Side-chain substitutions in a minibinder against a Streptomyces ankyrin repeat protein

The binder covers a mostly helical surface near the N-terminus of its target, an ankyrin repeat protein from Streptomyces. This surface and its adjoining loops mix small, aliphatic and aromatic side chains with polar and acidic ones.

Target sequence: MPADELTAAFWSACHGGQLSTARYLLSERVDLDWIGYGAATPLDIALTSRNEDLIAWLRTVGAPTRAELPPA

Starting binder sequence: SKSPQEEKVERIKRVMKRVAKGVVEEAAKKGKKKSISDEQIDEIIEQMGFEEADDEESLQEKMAAFFQKVDEALQ

Predicted starting complex, target first:
């Protein structure tokens, strides 16, 4: 499976506030650093969802905001 | 015979199916009594209507809606 579909699904789960889906997808080796729509990482987009459990979990697993990524 | 767009839609459906099965298995490990079958998962995927012409925003919205329907079916 191309990694970009799994990573896009992970980003989408974070956008939708779907913690159980995001937990499963992490076990499938997704790119936590991927930058999606609006130049947002999965954590960036999860912050717009106001799902505090998801946000806390993402912090626990080391997901970065875009600002936390190294410069290009 | 398959176009690159048809291949993308097929990959997305396979990913949606794989994720739903994983979510169902994790719920069962946590003692949830409700489950959904592979056939029910397939029906939800078809309801989402993933299309070759979907832009990335539409794909994201459909994926999020799919994950919500799976969660709701397991409640």
């Amino acid at each position: 499976m191309p990694a970009d579909e799994l990573t896009a699904a992970f980003w989408s789960a974070c956008h939708g506030g779907q913690l159980s889906t995001a937990r499963y997808l992490l076990s499938e080796r997704v790119d936590l650093d991927w930058i999606g729509y609006g130049a947002a990482t999965p954590l960036d987009i999860a912050l717009t969802s106001r799902n505090e459990d998801l946000i806390a979990w993402l912090r626990t697993v080391g997901a970065p905001t875009r600002a936390e990524l190294p410069p290009a | 015979s398959k176009s690159p767009q048809e291949e993308k839609v097929e990959r997305i459906k396979r990913v949606m199916k794989r994720v739903a099965k994983g979510v169902v298995e994790e719920a069962a490990k946590k003692g949830k009594k409700k489950s959904i079958s592979d056939e029910q998962i397939d029906e939800i995927i078809e309801q989402m209507g993933f299309e070759e012409a979907d832009d990335e925003e539409s794909l994201q919205e459909k994926m999020a809606a799919f994950f919500q329907k799976v969660d709701e079916a397991l409640q």

The 75-residue binder meets the target with helices 1 and 3. All structures and outcomes here are inferred from a prediction model, not measured. Each candidate is built on and compared with the reference, the best design so far.

1. E56D+F67D scores far below the reference, and the model cannot place the binder reliably. In binder helix 3, Glu56 has no steady partner, whereas Phe67 rests against target Ala9, Ala13, Gln18 and Thr21. Putting a carboxylate on this largely nonpolar patch is the likelier cause.

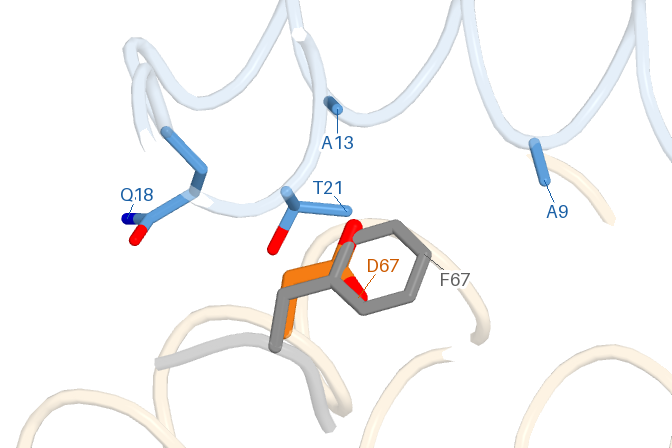
F67D near target Ala9, Ala13, Gln18 and Thr21, with the old side chain gray, the new one orange and target residues blue. These views use one predicted model apiece and draw its polar contacts as dashes; the text goes by what most predictions agree on, which may be fewer bonds.

2. F67Y is predicted to be damaging. The binding arrangement becomes uncertain, although tyrosine adds only a hydroxyl to the ring. The patch around target Ala9 and Ala13 may lack room or a hydrogen-bonding partner for that group.

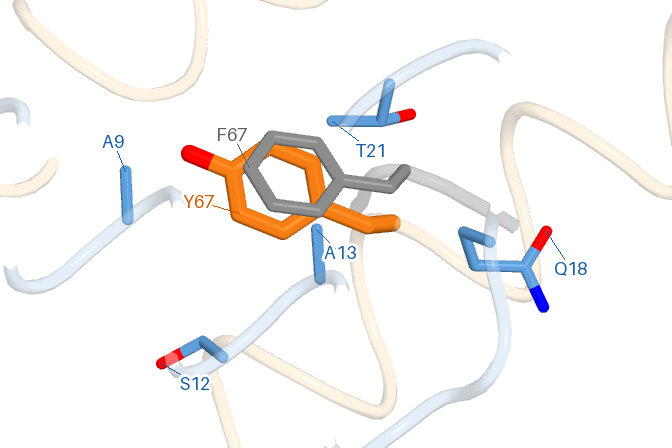
F67Y with target Ala9, Ser12, Ala13, Gln18 and Thr21.

3. R18D+V23P is expected to reduce affinity, and it yields no dependable model of the complex. In binder helix 1, Arg18 forms a salt bridge with target Glu28, and Val23 touches target Thr21. Aspartate could repel the glutamate and proline could disrupt the helix, so either may be responsible.

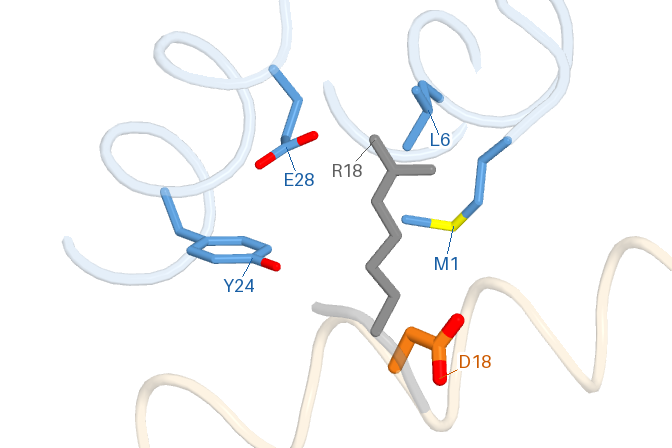
R18D with target Met1, Leu6, Tyr24 and Glu28.

4. V19T+I36L scores above the reference. Thr19 in helix 1, branched like valine but more polar, keeps the contacts with target Tyr24 and Leu25. Binder loop position 36 has no steady partner before or after, while binder Asp71 newly reaches target Gln18. These small changes do not clearly explain the result. Both substitutions enter the reference.

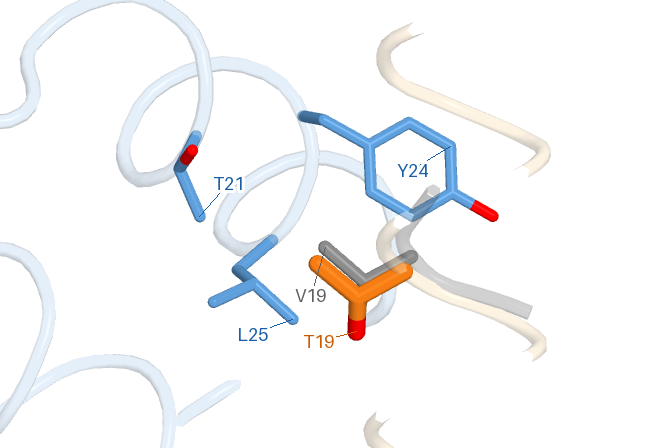
V19T with target Thr21, Tyr24 and Leu25.

5. Q60L+A65I, both in helix 3, brings a predicted gain. Binder Gln60 lies against target Trp11 and hydrogen-bonds to Ser12. Leucine keeps only the backbone bond to Ser12, but touches target Ala8, Trp34 and Tyr37 as well as Trp11. Elsewhere, binder Glu56 gains target Trp34 and Phe67 gains Leu25, while binder Glu57 and Gln68 lose hydrogen bonds. A nonpolar side chain plausibly suits this aromatic pocket, although position 65, which has no steady target contact, may also contribute. Both are carried forward.

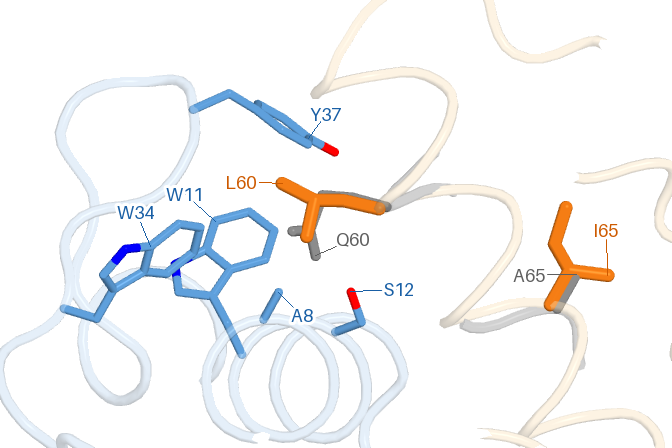
Q60L+A65I with target Ala8, Trp11, Ser12, Trp34 and Tyr37.

6. L60R+F67Y is computed to be strongly unfavorable, leaving the binder's position unresolved. Arginine brings a charge to the pocket that leucine occupies. It may compound the harm already predicted for Tyr67 alone, but its share is not isolated.

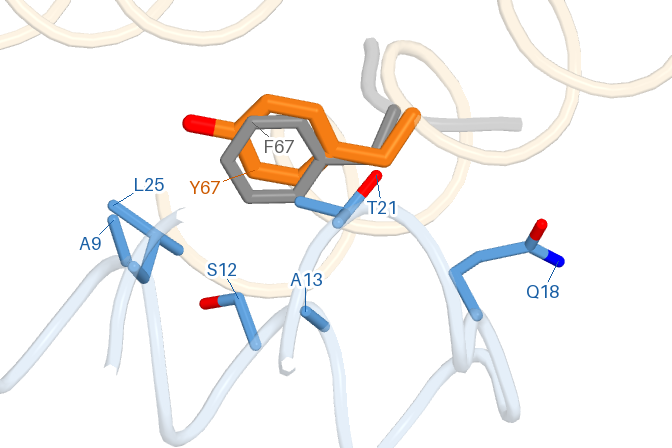
F67Y with target Ala9, Ala13, Thr21 and Leu25.

7. V23L+L60Q produces a large predicted loss. Leu23 adds target Ser20 to the existing Thr21 contact. Gln60 recovers its side-chain bond to target Ser12 but gives up Ala8, Trp34 and Tyr37, and binder Phe67 loses target Ser12 and Leu25. This suggests that the hydrogen bond is a poor exchange for filling the pocket, though the larger Leu23 could also interfere.

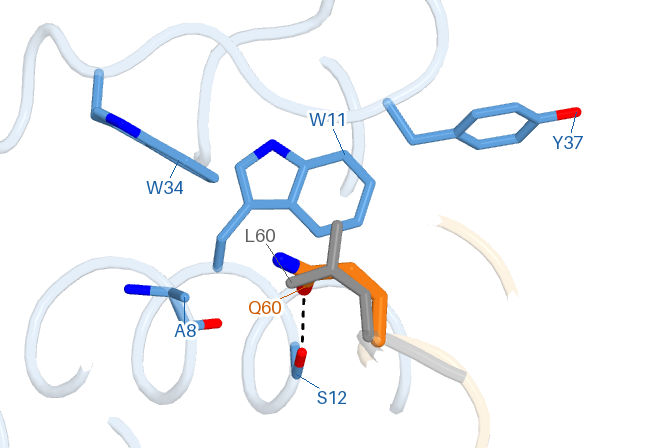
L60Q with target Ala8, Trp11, Ser12, Trp34 and Tyr37.

8. R18K is predicted to be tolerated, with no real change. Lysine preserves the salt bridge to target Glu28 and also touches Met1, so either positive side chain appears to serve. The reference keeps arginine.

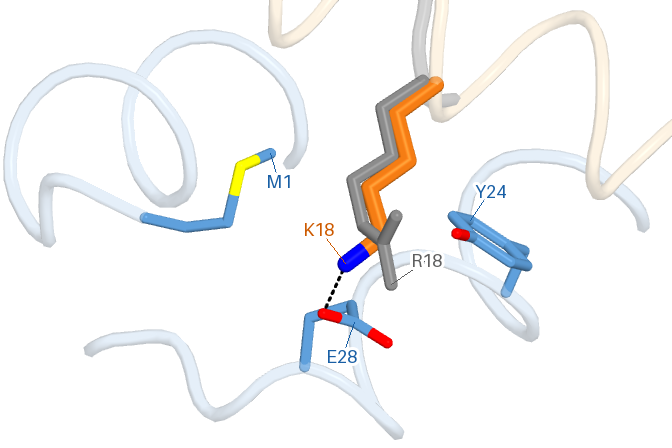
R18K with target Met1, Tyr24 and Glu28.

9. E57D+F67V is expected to reduce affinity sharply. Binder Asp57 touches target Tyr37 as glutamate does. Val67 retains target Ala13 and Thr21 and picks up Gln18, but loses Ala9, Ser12 and Leu25, and contacts shift along both binder helices. Valine is probably too small to span the patch that phenylalanine covers.

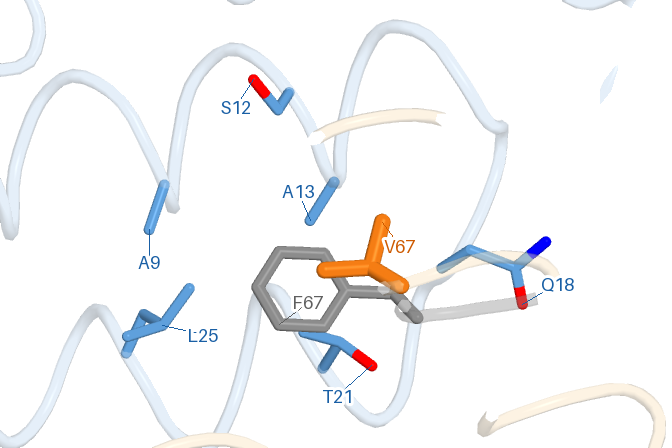
F67V with target Ala9, Ser12, Ala13, Gln18, Thr21 and Leu25.

10. L60F scores level with the reference. The ring reaches the same target residues as leucine and keeps the backbone bond to Ser12, while binder Glu56 loses target Trp34 and Phe67 loses Leu25. The pocket seems to accept a larger hydrophobic group without rewarding it, and leucine stays.

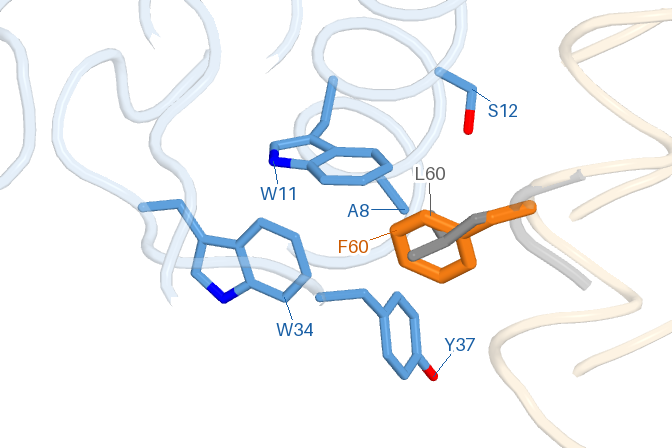
L60F with target Ala8, Trp11, Ser12, Trp34 and Tyr37.

11. V15P+L60M is predicted to be severely damaging. Met60 reproduces leucine's contacts. Pro15, however, only grazes target Glu5 and Leu6, where valine sits firmly, and binder Arg11 and Ile12 lose packing against the target's N-terminal end. Distortion of helix 1 by proline is the more plausible cause.

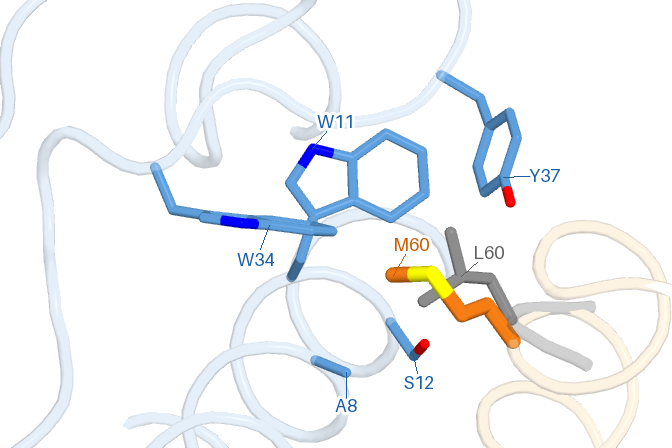
L60M with target Ala8, Trp11, Ser12, Trp34 and Tyr37.

12. E56A+L60K falls far below the reference, with no reliable placement of the binder. Alanine removes most of a side chain that touches target Trp34, and lysine introduces a charge at the aromatic pocket. The cost of burying that charge would also fit the earlier arginine result.

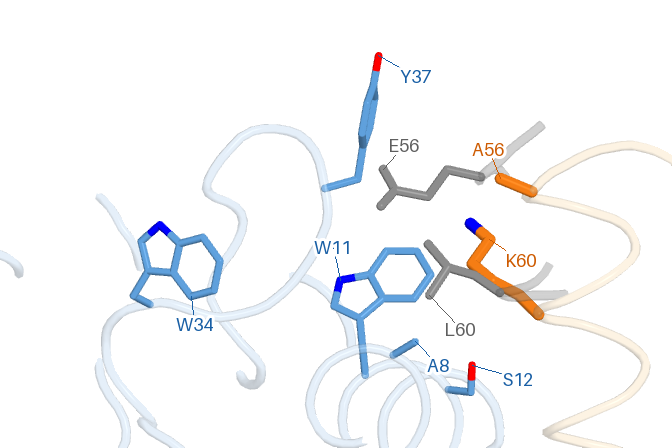
E56A+L60K with target Ala8, Trp11, Ser12, Trp34 and Tyr37.

13. R11Q+Q68L leaves predicted affinity about the same. Gln11 in helix 1 still lies against target Pro2 and Glu5 but cannot form arginine's salt bridge with Glu5, which therefore seems dispensable. Position 68 in helix 3 only brushes target Gln18 with either side chain. Neither substitution is kept.

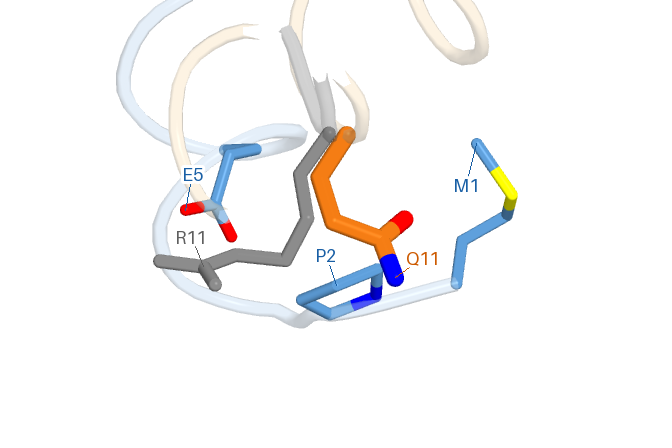
R11Q with target Met1, Pro2 and Glu5.

14. E61D is computed to be favorable. Glu61 in helix 3 rests against target Tyr37; aspartate keeps that contact and adds a hydrogen bond. The shorter side chain presumably holds its carboxylate in a better position for the tyrosine. This candidate becomes the reference.

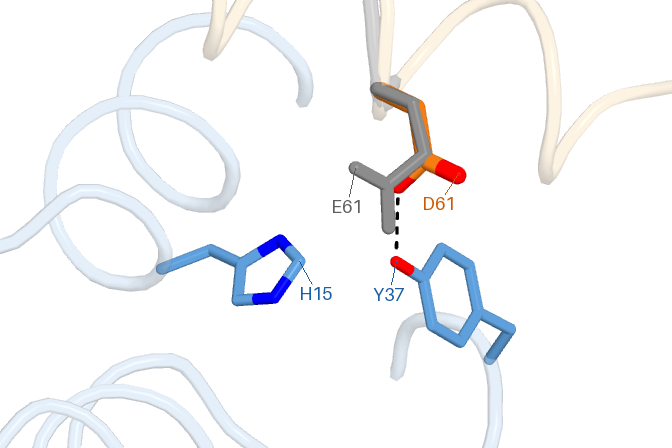
E61D with target His15 and Tyr37.

15. E57W+L60H gives a large predicted loss. Trp57 extends from target Tyr37 to Trp11 and His15. His60 gains a side-chain bond to target Ser12 but loses Tyr37, and binder Asp61 loses its hydrogen bond to that tyrosine. A polar ring in the pocket, crowding by tryptophan, or both may outweigh the added contacts.

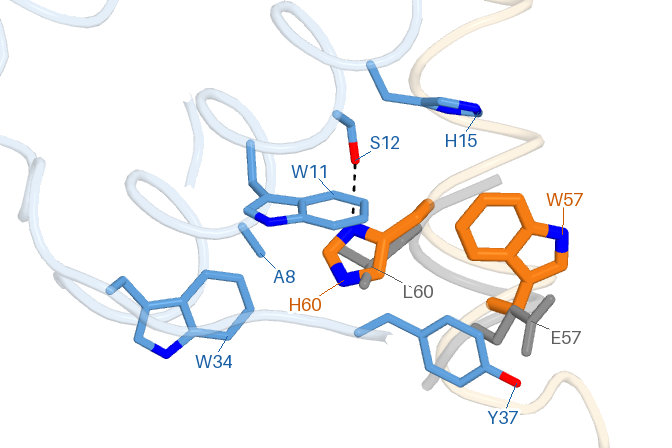
E57W+L60H with target Trp11, Ser12, His15, Trp34 and Tyr37.

16. V15K+R18W scores below the reference. Lys15 keeps target Leu6 but trades Glu5 for Met1. Trp18 lies against target Leu6 and Glu28 without a salt bridge, and binder Thr19 loses target Tyr24. Both the missing ion pair and the new charge beside nonpolar residues could contribute.

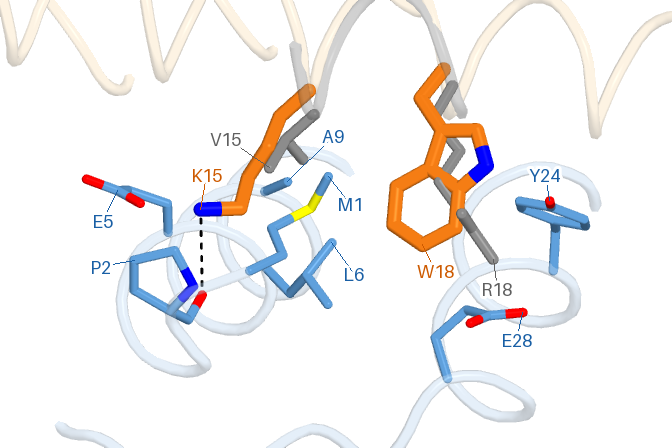
V15K+R18W with target Met1, Glu5, Leu6, Tyr24 and Glu28.

17. K8G+E56Q is predicted to be neutral. Position 8 in helix 1 makes only glancing contact with target Glu5, before and after. Gln56 touches target Trp34 as glutamate does, suggesting that this contact needs no charge. The reference is unchanged.

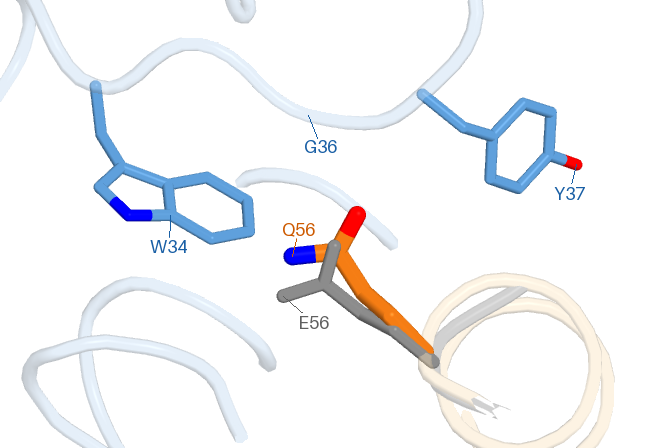
E56Q with target Trp34, Gly36 and Tyr37.

The best design is candidate 14, which carries V19T+I36L+Q60L+A65I+E61D. It scores far above the starting binder, and its interface is modelled with confidence.

Final binder sequence: SKSPQEEKVERIKRVMKRTAKGVVEEAAKKGKKKSLSDEQIDEIIEQMGFEEADDEESLLDKMAIFFQKVDEALQ

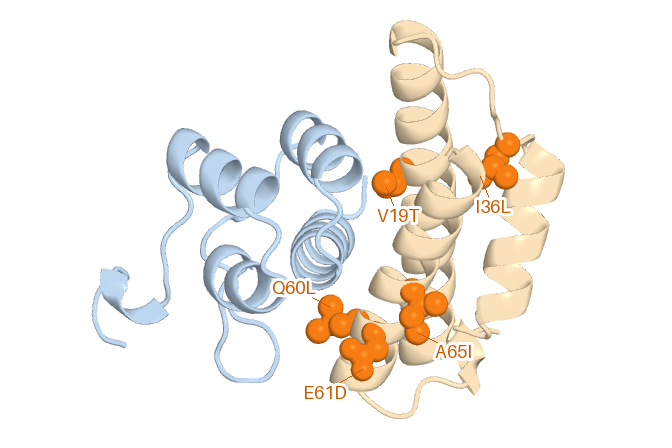
The final complex, with the target pale blue, the binder pale orange and side chains that differ from the start shown as orange spheres.

The predictions favor two hydrophobic anchors on binder helix 3. Position 60 suits leucine or phenylalanine in the pocket formed by target Ala8, Trp11, Trp34 and Tyr37. Position 67 suits phenylalanine, spanning target Ala9, Ala13, Thr21 and Leu25. Beside the first anchor, aspartate at binder position 61 is favored for its hydrogen bond to target Tyr37.

On binder helix 1, the predictions support valine at 15 against target Leu6, arginine or lysine at 18 opposite Glu28, and threonine at 19 against Tyr24 and Leu25, though the threonine's benefit is not isolated. Binder positions 8, 11, 56 and 68 appear more permissive.

Tyrosine at binder position 67 is disfavored even on its own. Evidence from paired substitutions also argues against aspartate or valine there, polar or charged side chains at 60, loss of the positive charge at 18, and proline within helix 1.